# Antibody substitutions against an FeS cluster biogenesis protein

How does an antibody hold a loop that offers so few large side chains? This site on the Paenibacillus FeS cluster biogenesis domain-containing protein combined a glycine- and cysteine-rich loop, acidic groups that are costly to strip of water, and strands mixing hydrophobic and basic residues.

Target: MNIQLTPLAKERLNTSLGVRPGYVKLFYDTEGCGCDGITVLLIINEPDSGDIKVEAGLIPLLINPQQEIYYEEFMRLDADPNYPSFKLSSNSMVYSTNVKIRDIR

Starting Fv: VH: EVQLVESGGGLVQPGGSLRLSCAASGFTFSKIFMNWVRQAPGKGLEWVGQIKSKRRGGTTHYAESVKGRFTISRDDSKNSLYLQMNSLKTEDTAVYYCARPDKDTAGGLAYWGQGTTVTVSS VL: DIVMTQTPLSLSVTPGQPASISCKSSQSLKEKYGRWLLNWVLQKPGQSPQRLIYEASSRDSGVPDRFSGSGSGTDFTLKISRVEAEDVGVYYCMQYSDGYTFGQGTKLEIK

In silico complex, binder last:
């Protein structure tokens, strides 16, 4: 799985990571939302058991391989210029226009 | 803007039946698990039950106090949530709220309707 | 079922003074990424409930910063640094870790 980051998205992820050690996790939440499921970005201290790296340039990005089925091989992550959120898409469809990032370290 | 509007409350005798409705707007209703919460006069809030989205099986869960008597259903084409109440008891007298989580802030009950009043009295 | 216990059940507070409400759960409310699945809800007189705090410590939009939530594990606290007249009502904690369960409520009054 590969995620193309726009320059603004990379800048915002780096700002959210800051100087503390951490990882960005692409997480599909099916239990905590009270809904079908939503994509969120989590900043975590350590990879969860079984997490794998996603190709996202220099950003330390993780996914649970069991959740890869929700996405495509090549994804794009844009940052919203006006709001603290991201747009996740592929060439074929938009997955979400309001992906939030949460630092839970 | 998220709106939830309950209706169908009224006066009913013990042993009777009543059907409540909740009209939803301002969100993709079919993707959200919907909840009923009630409040008896002078008492606290009590969760009544939940119905999951159709994609997650459309399953229902109920508080013990209403199991076997109440049935939650949904109609996604009408953006509507229903509560069928049968074998009503005086202790079912309450204001009934529909409520939903906010998926952007992860769960809980972020949005509440105005409530509809059910009075079970002889 | 997770039992939620609030203390006190009633508070009478002079305006401008602090208030503190405790909520204890019968089991941990931690989900696997370290979030605490605990809401604080206010019901003002004659109104529908409104969420104030989610995930134990995060304020909803429009909630004044004099409200703060804290806690972990099974012990949670809502604090109001300076109580105002508009803060009167009943405060409920609510867990959403396993089903939904409310505390008994804490009635806040101005004396």
């Amino acid at each position: 799985m590969n995620i193309q980051l726009t320059p603004l998205a990379k800048e915002r992820l780096n700002t959210s990571l800051g100087v503390r050690p951490g990882y960005v996790k692409l997480f599909y939440d099916t239990e905590g939302c009270g809904c079908d499921g939503i994509t969120v970005l989590l900043i975590i201290n350590e990879p969860d058991s079984g997490d794998i790296k996603v190709e996202a340039g220099l950003i330390p990005l993780l996914i649970n391989p069991q959740q890869e089925i929700y996405y495509e091989e090549f994804m794009r992550l844009d940052a919203d210029p006006n709001y603290p959120s991201f747009k996740l898409s592929s060439n074929s469809m938009v997955y979400s226009t309001n992906v939030k990032i949460r630092d839970i370290r | 803007e998220v709106q939830l509007v309950e209706s169908g409350g009224g006066l009913v005798q013990p042993g009777g039946s009543l059907r409540l409705s909740c009209a939803a707007s301002g969100f993709t209703f079919s993707k959200i698990f919907m909840n009923w919460v009630r409040q008896a006069p002078g008492k606290g809030l009590e969760w009544v039950g939940q119905i999951k989205s159709k994609r997650r099986g459309g399953t229902t869960h109920y508080a013990e106090s209403v199991k076997g008597r109440f049935t939650i259903s949904r109609d996604d084409s009408k953006n509507s949530l229903y509560l069928q109440m049968n074998s009503l008891k005086t202790e079912d007298t309450a204001v009934y709220y529909c409520a939903r989580p906010d998926k952007d802030t992860a769960g809980g009950l972020a949005y509440w309707g105005q409530g509809t009043t059910v009075t079970v009295s002889s | 079922d997770i039992v939620m216990t609030q203390t006190p059940l009633s508070l009478s507070v002079t305006p401008g003074q602090p208030a503190s409400i405790s909520c204890k759960s019968s089991q941990s409310l931690k989900e696997k990424y370290g979030r605490w699945l605990l809401n604080w809800v206010l019901q003002k007189p004659g109104q529908s409930p409104q969420r104030l705090i989610y995930e134990a410590s995060s304020r909803d939009s429009g909630v004044p910063d004099r409200f703060s939530g804290s806690g972990s594990g099974t012990d949670f606290t809502l604090k109001i640094s300076r109580v105002e007249a508009e803060d009167v009502g009943v405060y409920y904690c609510m867990q959403y870790s396993d089903g939904y369960t409310f505390g008994q409520g804490t009635k806040l009054e101005i004396k």

All structures and binding outcomes here were computed, not measured. H: and L: mark the antibody's heavy and light chains, and target residues have no prefix. Numbering is sequential along each chain.

Initially, CDR-H1 made backbone hydrogen bonds with G34 and D36, CDR-H2 gathered around D36, and CDR-L1 lay against the strands. Each candidate was built on the best design so far, called the reference.

## 1. L:Y33D

Under the L:Y33D variant, interaction with the target was predicted to be disfavoured. This CDR-L1 tyrosine had rested against F27, L42 and I104. The variant could not be placed reliably, but a short carboxylate would plausibly suit that hydrophobic patch poorly.

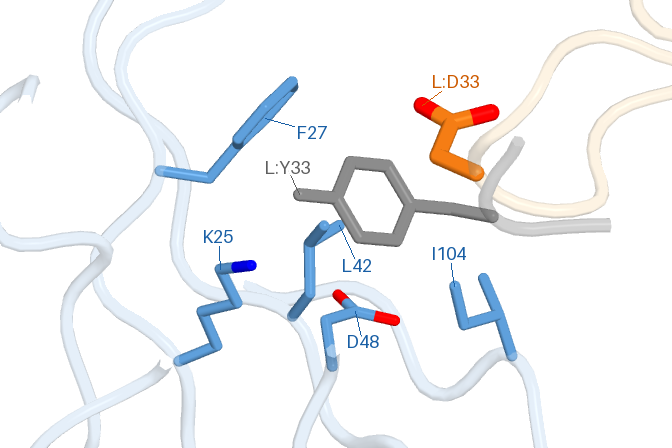
L:Y33D laid onto the earlier pose near F27, L42 and I104, with the old side chain gray, the new orange and target residues blue. These views use one predicted model apiece and draw its polar contacts as dashes; the description keeps to bonds found in a majority of the models.

## 2. H:K103G and H:A106Y

H:K103G with H:A106Y, compared with the reference, was predicted to enhance affinity greatly. In CDR-H3, alanine had only grazed G32 and C33, whereas tyrosine hydrogen-bonded to D29 and packed against D29, G32, I38 and V40. Glycine gave up the lysine's packing on I38, perhaps making room for the ring.

The pose shifted, adding an L:K32 salt bridge to E31 and losing the H:G107 backbone bond to G32. Both substitutions were carried forward.

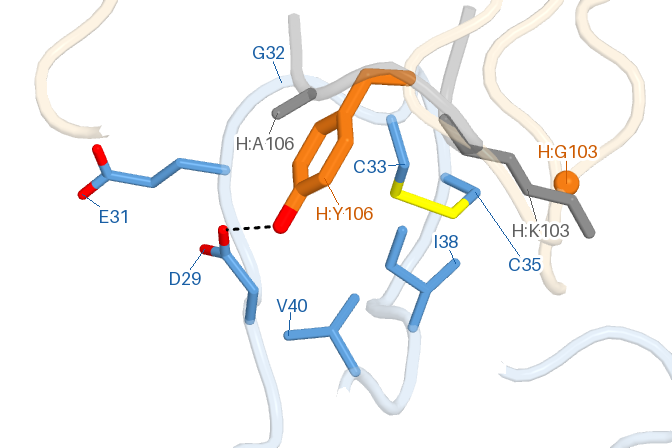
H:A106Y and H:K103G beside D29, G32, I38 and V40.

## 3. H:R55Y and H:G103F

H:R55Y with H:G103F gave a much worse predicted binder, with no dependable pose. The CDR-H2 arginine had lain against D36, and the glycine had skimmed C35, G37 and I38. Losing positive charge near an acid or crowding the target loop could each have hurt.

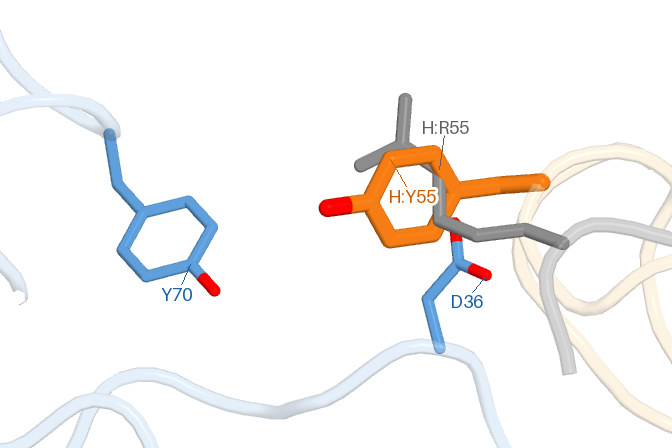
H:R55Y with D36 and Y70.

## 4. H:K31L

With H:K31L, predicted affinity was sharply diminished versus the reference. The CDR-H1 lysine had packed against D36 and bonded to it backbone to backbone. Leucine instead met M93 and Y95 in a shifted pose, and the bonds from H:F33 to G34 and H:S53 to D36 vanished. The hydrophobic side chain may have favoured another patch at the loop's expense.

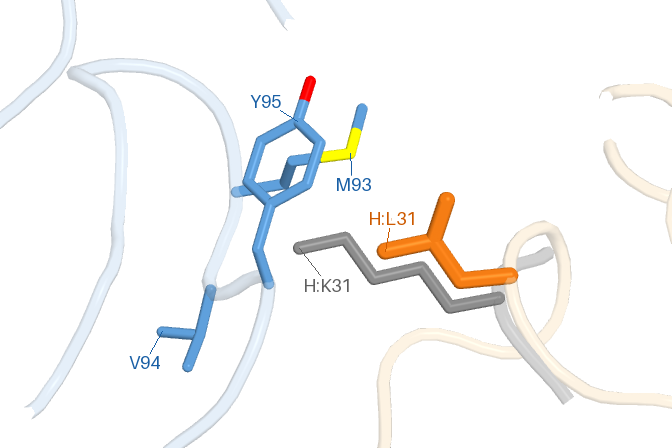
H:K31L near M93, V94 and Y95, with the old binder laid onto the new pose.

## 5. H:P101E and H:Y106P

When H:P101E and H:Y106P were modelled, the complex was destabilized. Glutamate kept this CDR-H3 position's contact with G34. Proline at H:106 retained only G32, so losing the D29 bond and the packing on I38 and V40 seemed the likelier cause.

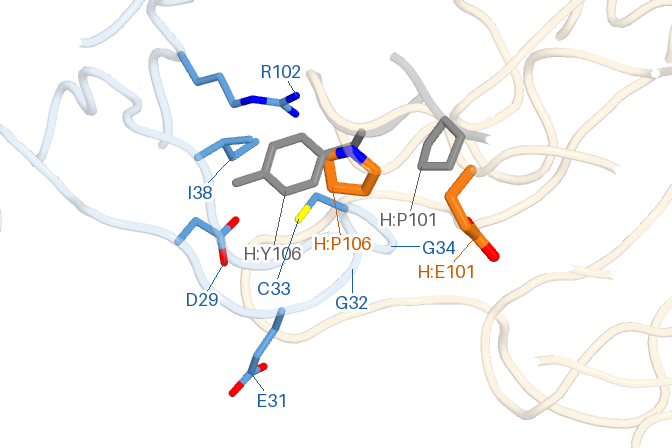
H:Y106P and H:P101E near D29, G32, G34 and I38.

## 6. H:Y106A and L:Y33D

Under H:Y106A plus L:Y33D, binding was expected to be strongly disfavoured. Alanine lost the D29 bond and scarcely reached I38, while aspartate kept F27 but lost I104. The H:G107 bond to G32 returned, apparently too little to offset removing two aromatic rings.

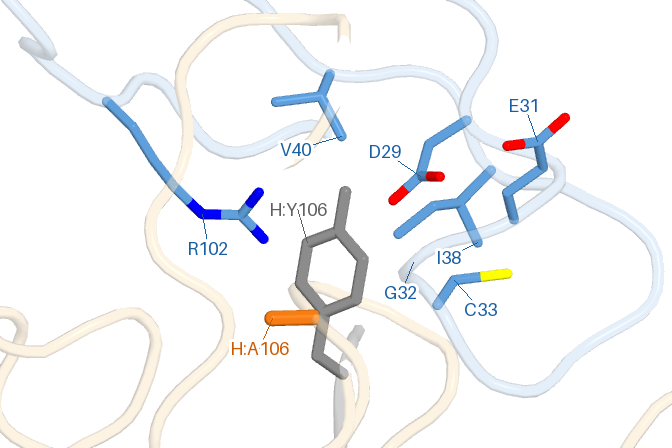
H:Y106A beside D29, G32, I38 and V40.

## 7. H:F33L and H:R56N

H:F33L with H:R56N was predicted to reduce affinity relative to the reference. The CDR-H1 phenylalanine had covered G34 and C35 and made a backbone bond to G34, but leucine sat against D36. In CDR-H2, asparagine bonded to D36 without the arginine's reach to T30. The antibody adopted a different pose, making the two effects hard to separate.

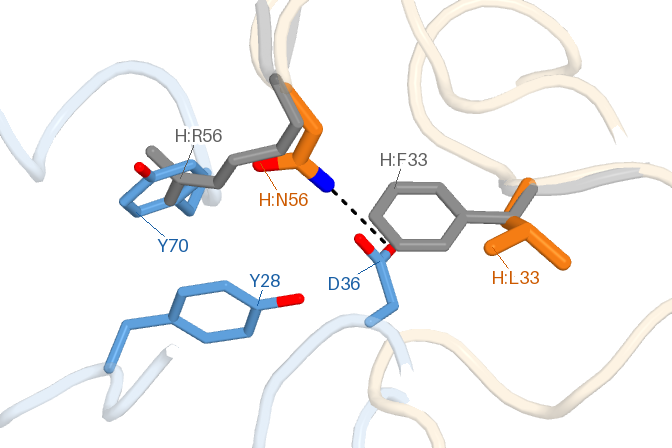
H:R56N and H:F33L near Y28, D36 and Y70, with the old binder laid onto the new pose.

## 8. H:D104M and H:Y106W

H:D104M with H:Y106W: a worse binder, by prediction. Methionine loosened the CDR-H3 contact with N98. Tryptophan still bonded to D29 and gained C33, but no longer packed against I38 and V40, suggesting that a larger aromatic donor need not fit as tyrosine did.

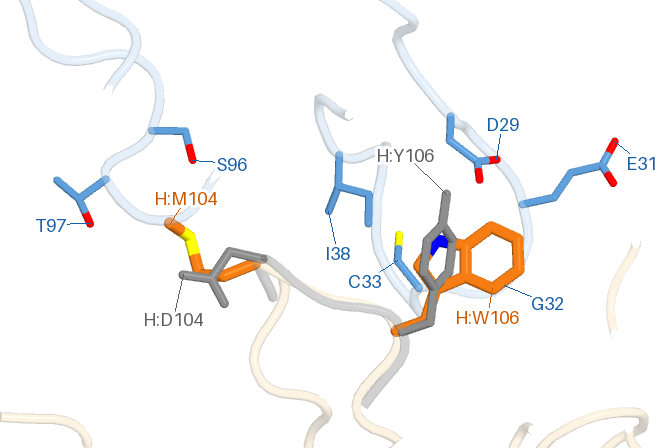
H:Y106W and H:D104M with D29, C33, I38 and S96.

## 9. H:F33W and H:Y106A

For H:F33W with H:Y106A, computed affinity fell far below the reference. Tryptophan preserved the G34 and C35 contacts and added a bond to D36, but H:K31 and H:R55 lost their hold on that aspartate. Alanine left only glancing contacts where tyrosine had been. These losses presumably outweighed the new bond.

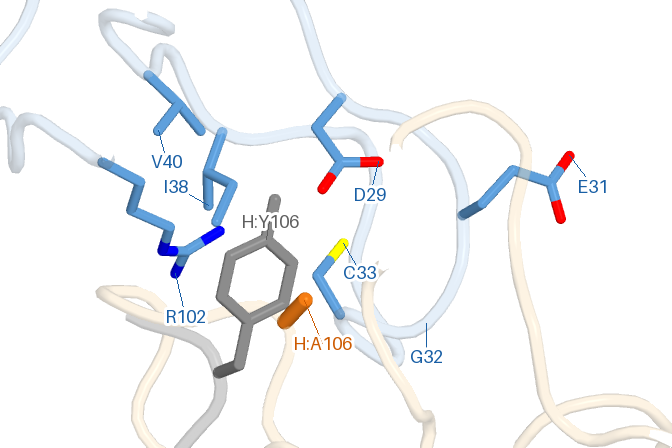
H:Y106A near D29, E31, C33 and I38.

## 10. H:G103S and H:Y106A

When H:G103S and H:Y106A were modelled, the complex was greatly destabilized. Serine, like glycine, hardly engaged I38, and alanine merely brushed G32 and C33. H:G107 gained backbone bonds to G32 and C33, which apparently could not replace the tyrosine's packing and D29 bond.

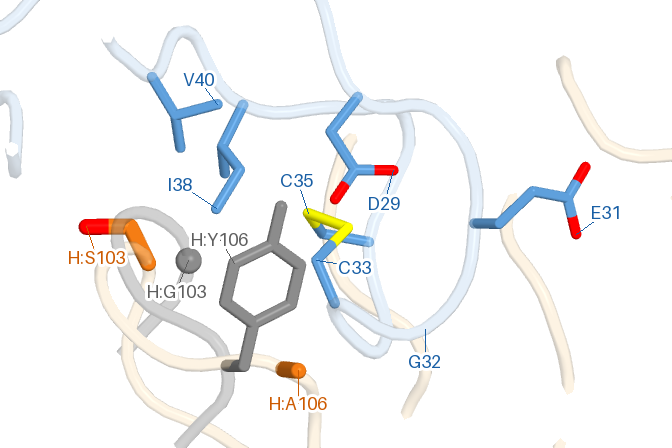
H:Y106A and H:G103S beside G32, C33, C35 and I38.

## 11. L:K32H

Under the L:K32H variant, interaction was predicted to be favoured. This CDR-L1 position exchanged a salt bridge with E31 for hydrogen bonds to D29 and the E31 backbone. Packing against R102 passed from L:R35 to H:Y106. A compact imidazole may have held the loop's edge more precisely than a flexible lysine. The candidate became the reference.

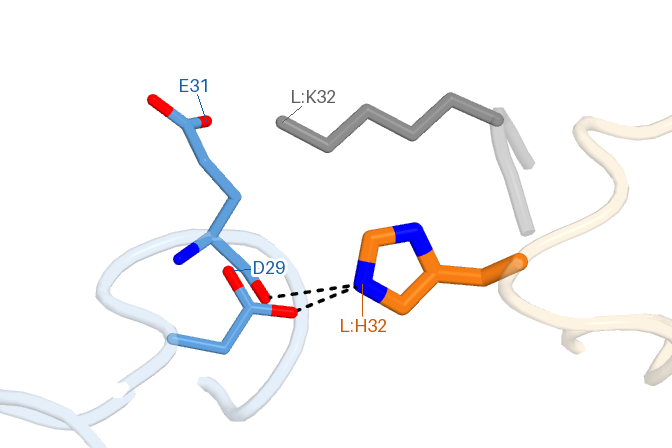
L:K32H with D29 and E31, the old binder laid onto the new pose.

## 12. L:Y33F and L:R35Q

L:Y33F with L:R35Q, compared with the reference, was predicted to enhance affinity. Phenylalanine kept the tyrosine's contacts with F27, L42, R102 and I104. Nearby in CDR-L1, arginine had put a positive charge close to R102, which neutral glutamine only brushed. Reduced repulsion was a plausible explanation, though neither substitution was tested alone. Both were kept.

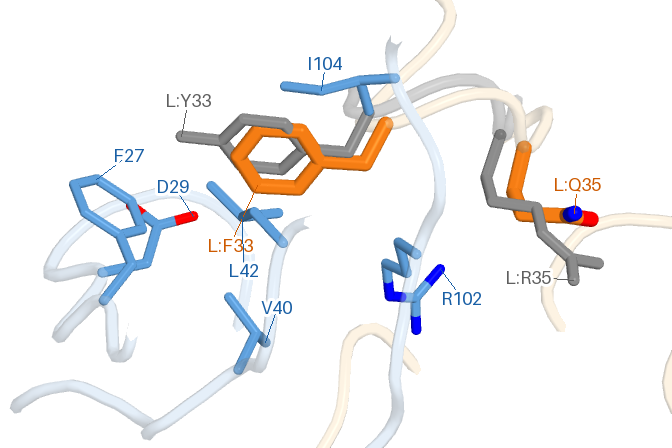
L:Y33F and L:R35Q near F27, L42, R102 and I104.

## 13. H:T105P and H:Y106V

H:T105P with H:Y106V made a far worse predicted binder. Valine reached only G32, giving up the D29 bond and broad packing that now included C33 and R102. The CDR-H3 threonine had touched the target only lightly, as did proline, although proline might also have constrained the backbone.

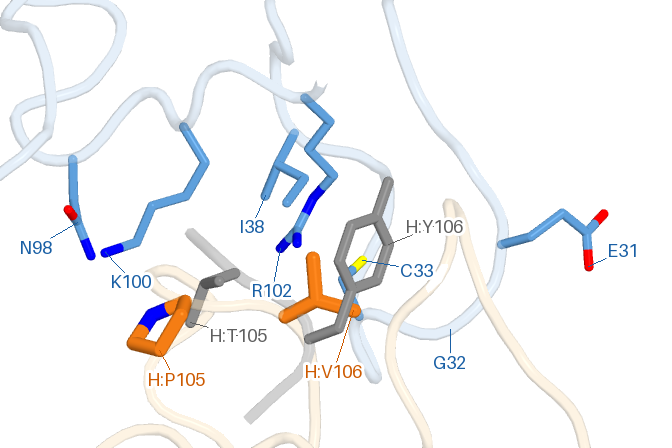
H:Y106V and H:T105P with G32, I38, K100 and R102.

## 14. H:I32R and L:F33Y

With H:I32R and L:F33Y, expected affinity was greatly diminished, and no trustworthy pose emerged. The CDR-H1 isoleucine had made little contact with G34 and C35, so its contacts did not explain the drop. Tyrosine had previously fitted the F27 patch, making arginine the stronger suspect, perhaps through distortion of CDR-H1.

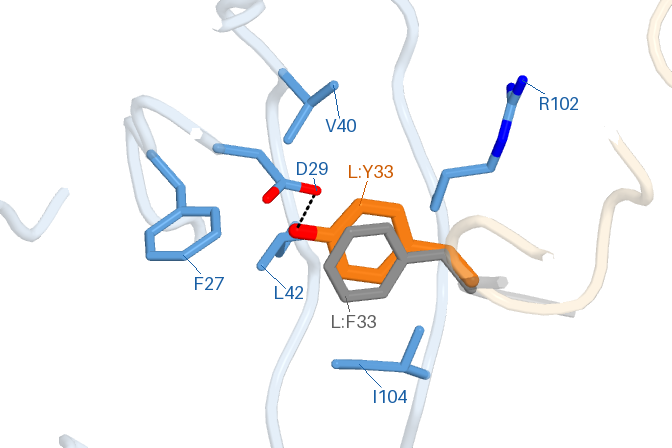
L:F33Y beside F27, L42, R102 and I104.

## 15. H:F33R and L:F33L

Modelling H:F33R with L:F33L left the complex strongly destabilized. Arginine retained its backbone bond and packing with G34 but lost C35. Leucine kept L42 and R102 but lost F27 and I104. Both positions seemed to benefit from a ring's broad face.

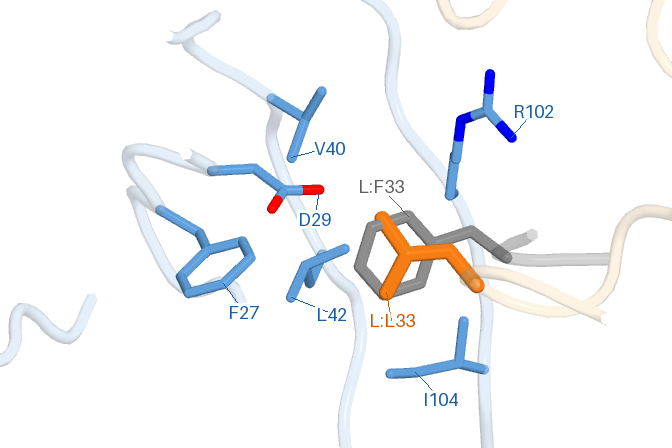
L:F33L near F27, L42, R102 and I104.

## 16. H:F33W and H:T105P

Under H:F33W plus H:T105P, interaction was predicted to be heavily disfavoured. Tryptophan bonded to D36 but lacked the backbone bond to G34, while proline packed against K100. The contacts of H:K31 with D36, H:D104 with N98 and L:F33 with R102 also loosened, suggesting a disturbance across the interface.

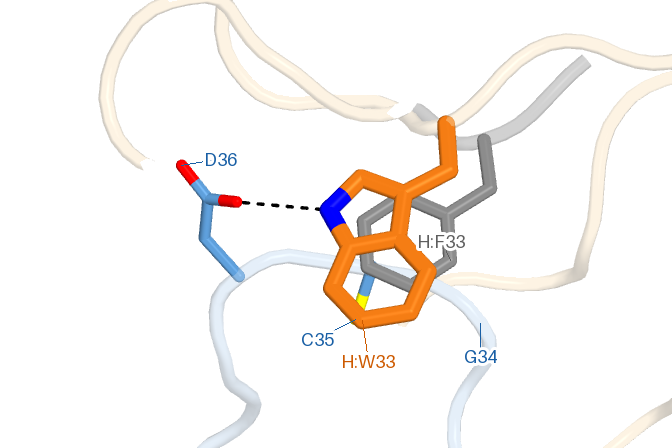
H:F33W with G34, C35 and D36.

## 17. H:P101D and L:F33Y

H:P101D with L:F33Y was predicted to roughly preserve affinity. Aspartate kept G34 but lost C33, and tyrosine lost F27. New hydrogen bonds from H:D104 to S96 and from L:Y54 to Y83 and N98 may have compensated. The reference stayed unchanged.

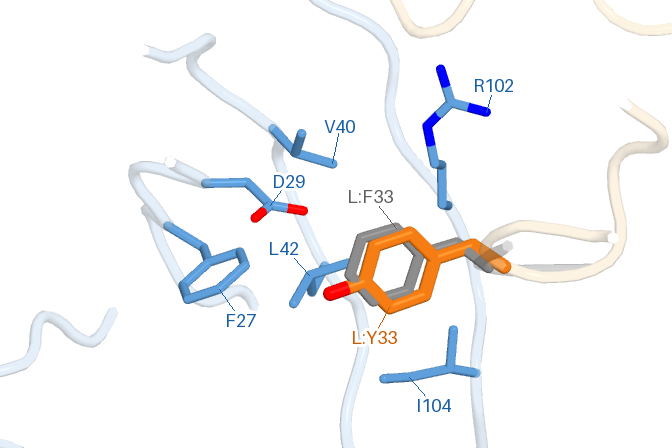
L:F33Y among F27, L42, R102 and I104.

## What the predictions favoured

Candidate 12 was the best overall, with far better predicted binding than the start. It carried H:K103G, H:A106Y, L:K32H, L:Y33F and L:R35Q.

Final Fv: VH: EVQLVESGGGLVQPGGSLRLSCAASGFTFSKIFMNWVRQAPGKGLEWVGQIKSKRRGGTTHYAESVKGRFTISRDDSKNSLYLQMNSLKTEDTAVYYCARPDGDTYGGLAYWGQGTTVTVSS VL: DIVMTQTPLSLSVTPGQPASISCKSSQSLKEHFGQWLLNWVLQKPGQSPQRLIYEASSRDSGVPDRFSGSGSGTDFTLKISRVEAEDVGVYYCMQYSDGYTFGQGTKLEIK

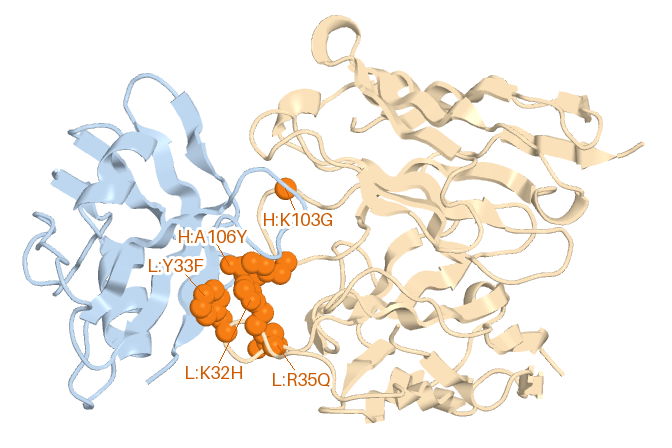
The final complex, with the target pale blue, the binder pale orange and side chains differing from the start as orange spheres.

The predictions favoured tyrosine at H:106, bonding to D29 while covering I38 and V40, alongside glycine at H:103. Every candidate that replaced this tyrosine fared worse, although each carried a second substitution. The target loop was best held by phenylalanine at H:33 over G34 and C35, with basic or polar H:K31, H:S53, H:R55 and H:R56 around D36. H:D104 added a bond to N98.

On the light chain, the models preferred histidine at L:32 near D29 and an aromatic ring at L:33 over the hydrophobic patch, without clearly separating phenylalanine from tyrosine. Around R102, they favoured a neutral L:35, with the L:E55 salt bridge retained. They argued against charge on the hydrophobic patch, positive charge beside R102, leucine at H:31, and trading a well-seated ring for a smaller or bulkier side chain.